Substitutions in a nanobody against a nuclear transport factor 2 family protein

The target was a nuclear transport factor 2 family protein from a Geodermatophilaceae bacterium. The site spanned neighboring strands, nearby helical surface and the C-terminal tail. All structures and binding outcomes here came from computer models of the complex, and none was measured.

Target sequence: MSTPLDLIVAWHDAVRDRDLEAVAGLVHSDVEVGGPKGSGHGVDLIREWVQTSGIGLEIESFLQRGLTFVVGQEATWPDPDAAGGRTQPVAVASVFVVQGARISKILRFDEAEAALEAAGFRSTPN

Starting nanobody: QVQLQESGGGLVQAGGSLRLSCAASGSIFSLNLMGWYRQAPGKQRELVAVIFSGVTAYADSVKGRFTISRDNAKNTVYLQMDSLRPEDTAVYYCNAQTSKKTITEYWGQGTQVTVSS

Numbering is sequential along each chain and follows no antibody scheme. Initially, binder N32 in CDR1 and Q97, S99 and I103 in CDR3 met the target strand from I59 to L63. In CDR2, F52 lay between the target's strands and a helix, while T56 and Y58 ran along the tail. Each variant was made from the best design so far, called the baseline.

The G54Q variant was predicted to engage the target far less strongly than the starting baseline. This CDR2 glycine had only grazed target N126, and with glutamine the binder could not be placed reliably. Lost backbone freedom may have mattered in this sequence, but the contacts did not explain the drop.

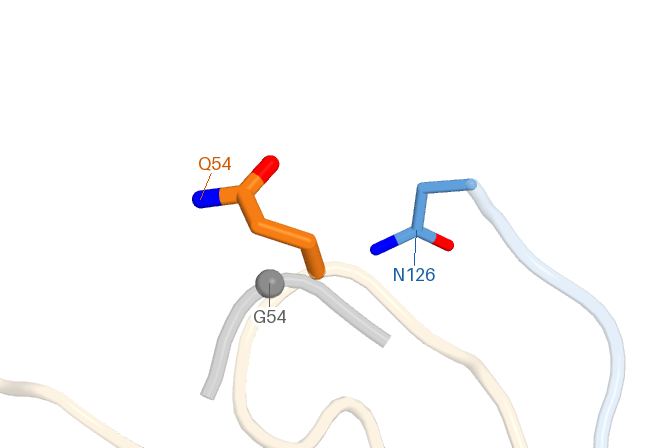
Binder G54Q beside target N126, with the old side chain gray, the new one orange and target residues blue. The close-ups each come from a single predicted structure, whose polar contacts are dashed; the text follows the consensus of the predictions, so the two can differ.

The M34V variant's affinity was estimated to be close to the baseline's. Neither side chain made lasting contact with the target from this CDR1 position, which probably explained the tolerance. Methionine stayed.

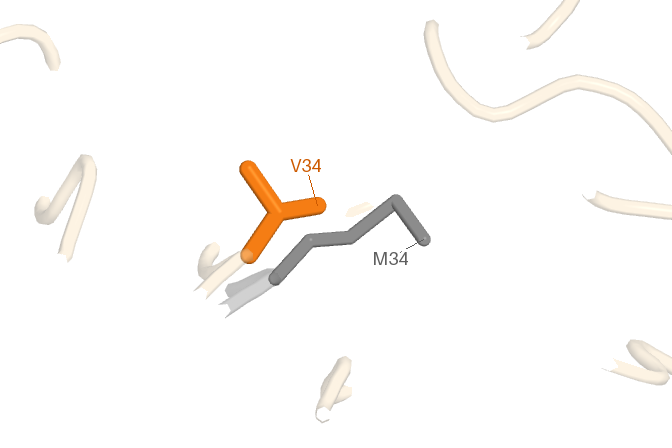
Binder M34V, with no target residue near enough to draw.

With Q97P, the modeled complex appeared far less stable. Binder Q97 had rested against target F62 and hydrogen-bonded to its backbone, whereas the variant had no dependable binding arrangement. Proline cannot donate that bond and may also have distorted CDR3.

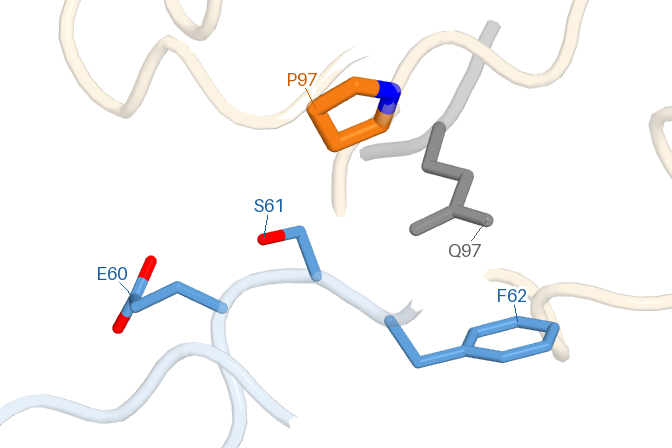
Binder Q97P with target E60, S61 and F62.

Incorporating E105F was predicted to reduce affinity sharply. The CDR3 glutamate had only brushed target F62, and phenylalanine left the binder's placement uncertain. So marginal a contact offered little explanation for so large a loss.

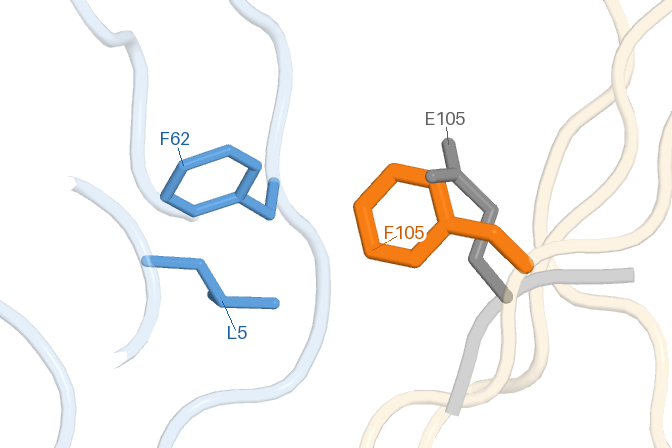
Binder E105F with target L5 and F62.

The T102R variant was predicted to bind more strongly and became the baseline. Threonine at this CDR3 position had no consistent target contact, while arginine just reached target V9. A long, positive side chain might suit the neighborhood of target D6, but no salt bridge was seen, so the cause remained unclear.

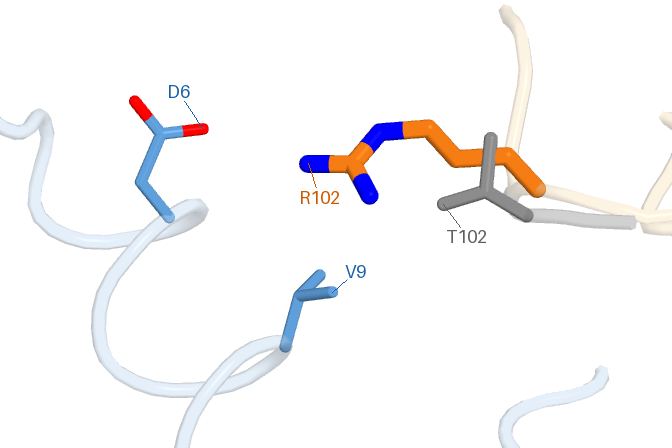
Binder T102R with target D6 and V9.

For N32Y, estimated affinity was far below that of the new baseline. Binder N32 had nestled against target E60, hydrogen-bonding to both its side chain and its backbone. Tyrosine gave no convincing complex, plausibly because its bulky ring could not reproduce the small amide's bonding geometry.

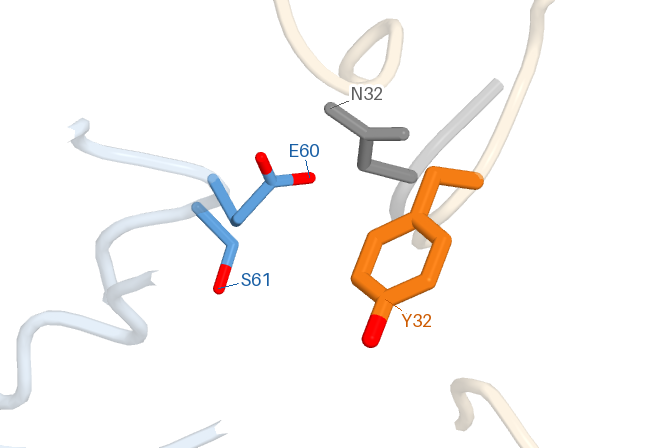
Binder N32Y with target E60 and S61.

Carrying S99K, the modeled complex appeared less stable. Serine had sat against target E60 and hydrogen-bonded to it. Lysine instead formed salt bridges with target E58 and E60 and a hydrogen bond to the I59 backbone. These may not have repaid the cost of desolvating and ordering a long, charged side chain.

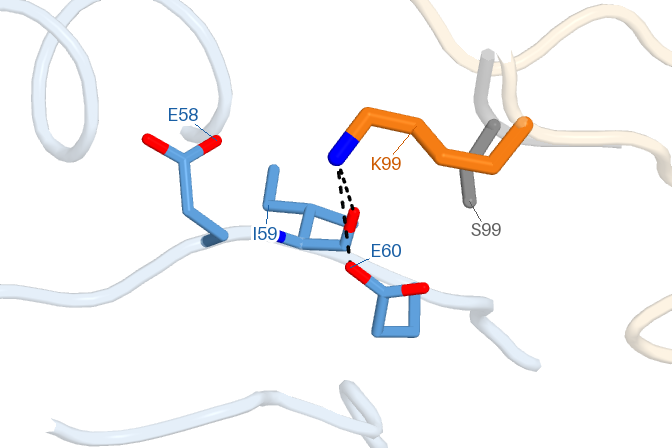
Binder S99K with target E58, I59 and E60.

Introducing F52Y was expected to cut affinity greatly. Binder F52 had been surrounded by target S61, F62, L63, V70, V71, G72, A112 and L116, and the variant could not be positioned with confidence. That largely nonpolar pocket probably lacked the room or a bonding partner for the added hydroxyl.

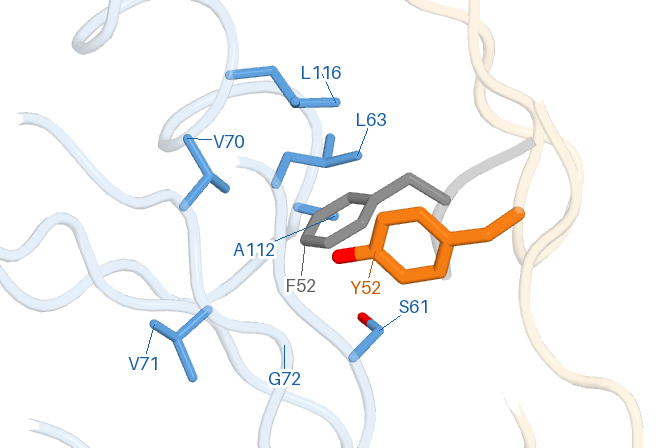
Binder F52Y with target S61, L63, V70, V71, G72, A112 and L116.

The T56L variant engaged the target more strongly in the prediction, and leucine joined R102 in the baseline. Threonine's backbone bond to target T124, present at the start, had given way in the T102R design to glancing contacts with R122, S123 and T124. Leucine regained that bond and leaned against target N126. Its side chain may thus have steadied the backbone pairing between CDR2 and the tail.

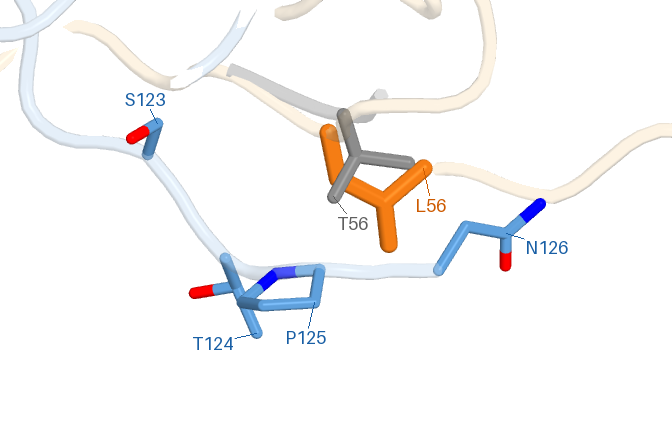
Binder T56L with target S123, T124, P125 and N126.

The A57V variant's affinity was estimated to be higher than the baseline's, so it too was carried forward. Alanine had skimmed target R122 and S123, whereas valine reached the hydrophobic side chains of L116 and F121. Binder framework residue L47 lost its contact with F121, but covering this patch from CDR2 apparently outweighed that.

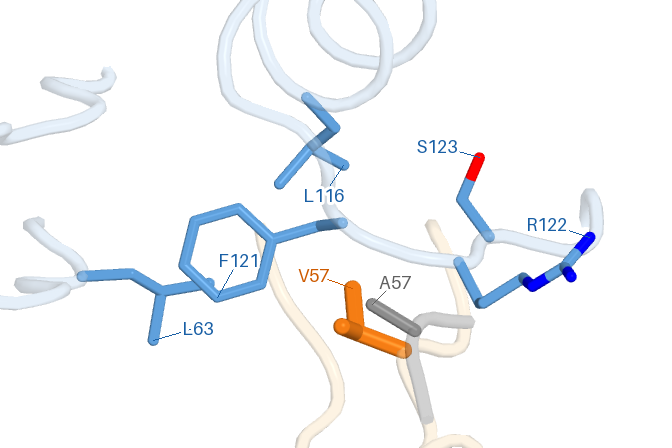
Binder A57V with target L63, L116, F121, R122 and S123.

With I51P, the computed complex appeared less stable. Neither residue held a target contact, but other CDR2 residues lost theirs: F52 with target V71, V55 with L116, and Y58 its backbone bond with R122. Proline likely disturbed the backbone that positioned them.

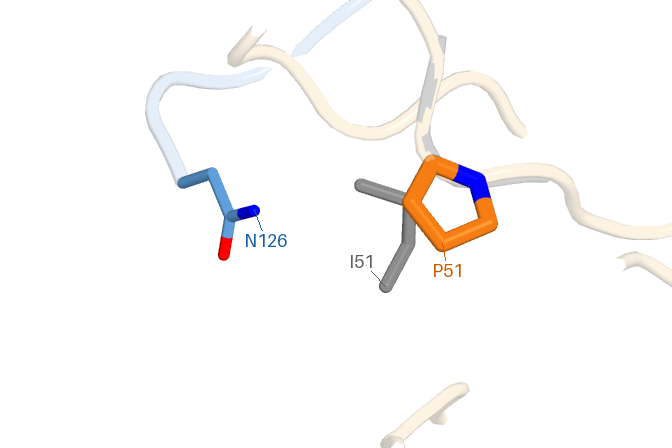
Binder I51P with target N126.

Incorporating S99Y was predicted to lower affinity. Tyrosine traded serine's contacts with target E60 for a hydrogen bond to E58, and binder N32 also lost its bond to the E60 side chain. Added contacts from binder L47 to target F121 and binder I103 to target S61 did not appear to compensate. Together with S99K, this suggested that a small residue fitted best beside E60.

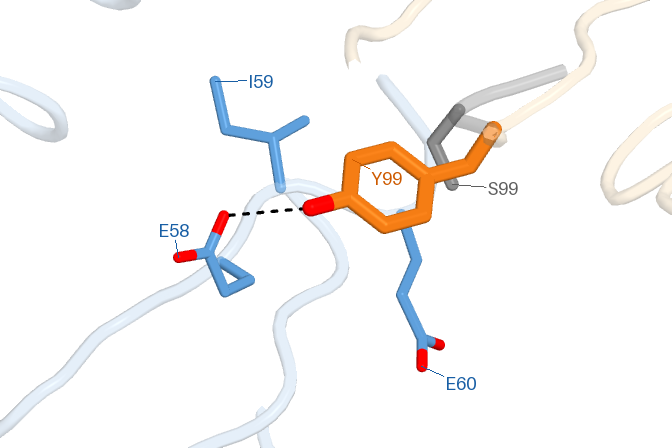
Binder S99Y with target E58, I59 and E60.

The V57F variant was predicted to bind less strongly than the baseline. The ring kept valine's contact with target F121 but exchanged L116 for R122. Next door, binder Y58 gained contact with target T124 while losing its backbone bond to R122. Alanine had seemed too small here, and phenylalanine was probably large enough to disrupt the backbone pairing.

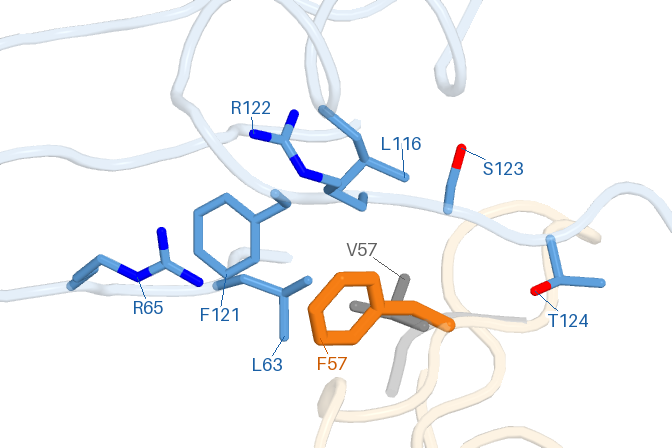
Binder V57F with target residues including L116, F121, R122 and T124.

When G54Q was made on the baseline carrying R102, L56 and V57, its estimated affinity was close to that baseline's, and it was not kept. Glycine's faint contact with target N126 became a hydrogen bond between backbones. The contrast with the earlier large loss might reflect a better-anchored CDR2, though no variant isolated which intervening substitution mattered.

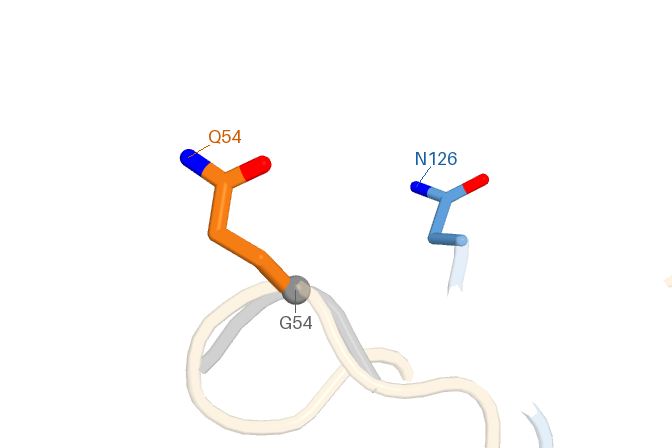
Binder G54Q with target N126.

Carrying F52G, the modeled complex appeared far less stable. Phenylalanine had filled the pocket lined by target L63, V70, A112 and L116, and without it no reliable placement emerged. Glycine presumably left the pocket empty and loosened the loop.

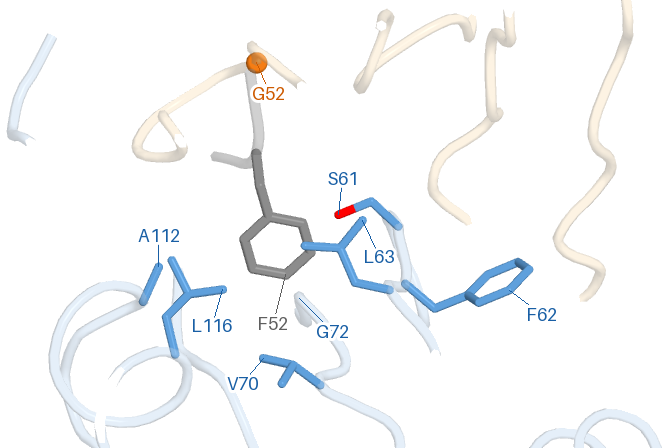
Binder F52G laid onto the earlier design's pose, with target residues including L63, V70, A112 and L116.

Introducing S53R was expected to leave affinity about unchanged, so serine stayed. It had lightly touched target S61, G72 and A112. Arginine lay against target E60, G72, A91 and A112, formed a salt bridge with E60 and hydrogen-bonded to the Q73 and V92 backbones. However, binder N32 and S99 lost their bonds to the E60 side chain, and F52 lost contact with target V71. The gains and losses seemed to cancel, with arginine competing for a partner already in use.

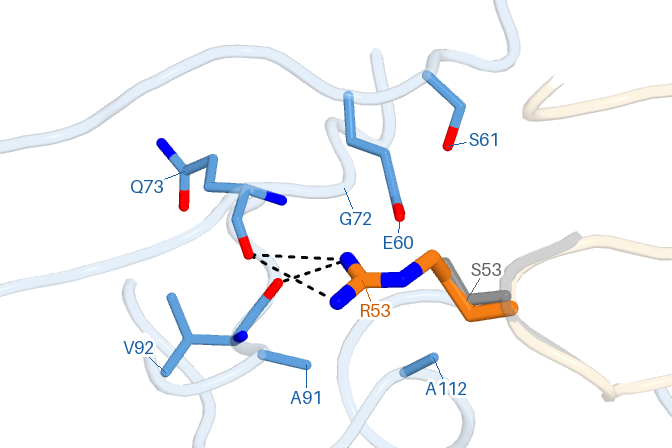
Binder S53R with target E60, S61, G72, Q73, A91, V92 and A112.

The I103H variant was predicted to engage the target far less strongly. Both side chains rested on target I59 and F62, so the contacts alone did not explain it. The flatter, more polar histidine may have matched that hydrophobic surface poorly.

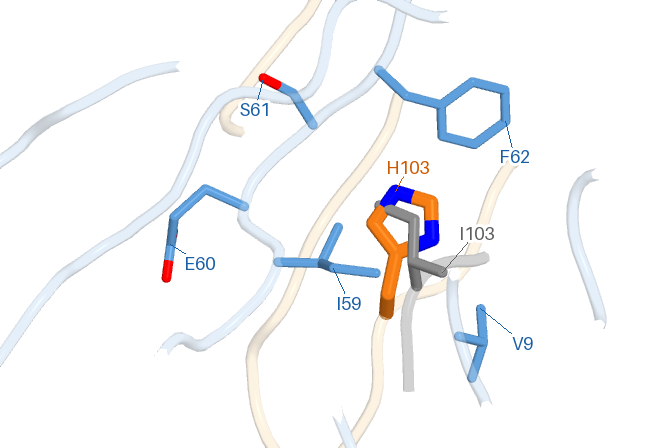
Binder I103H with target V9, I59, E60, S61 and F62.

The G54N variant's affinity was estimated to be near the baseline's, and glycine was retained. Like glutamine on this baseline, asparagine turned a slight touch on target N126 into a backbone hydrogen bond, while binder F52 lost contact with target V71. The extra bond again brought no evident net benefit.

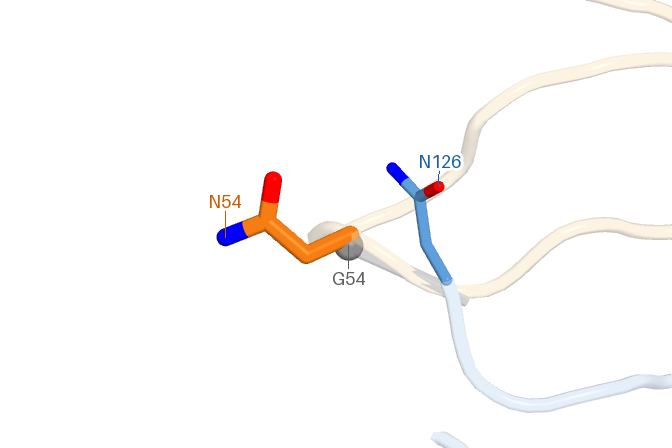
Binder G54N with target N126.

The best design overall carried T56L, A57V and T102R. It was predicted to bind far better than the starting nanobody, and its interface was modeled with confidence.

Final sequence: QVQLQESGGGLVQAGGSLRLSCAASGSIFSLNLMGWYRQAPGKQRELVAVIFSGVLVYADSVKGRFTISRDNAKNTVYLQMDSLRPEDTAVYYCNAQTSKKRITEYWGQGTQVTVSS

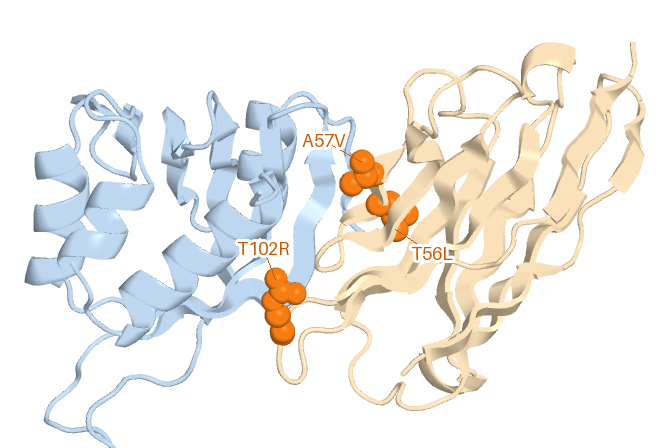
The whole final complex, with the target pale blue, the binder pale orange and side chains that differ from the start as orange spheres.

Taken together, the predictions favored closely fitted hydrophobic side chains on the binder: phenylalanine at 52 in the pocket around target L63, V70 and L116, isoleucine at 103 against target I59 and F62, and a medium-sized valine at 57 against target L116 and F121. Along the target's tail, they favored leucine at 56 and backbone bonds from binder L56 and Y58 to target T124 and R122. Binder framework residues D60 and K63 also bonded to the tail but were never varied.

On the polar side, the predictions favored compact N32 and S99 around target E60 and Q97 bonded to the target F62 backbone, with R102 at the edge for less certain reasons. They argued against proline at binder positions 51 and 97, aromatic rings at 32, 57, 99 and 105, lysine at 99, histidine at 103, and either hydroxylating or removing the ring at 52. Extra polar bonds from positions 53, 54 and 99 brought no predicted gain, so preserving the existing E60 network and tail pairing looked more useful than adding contacts.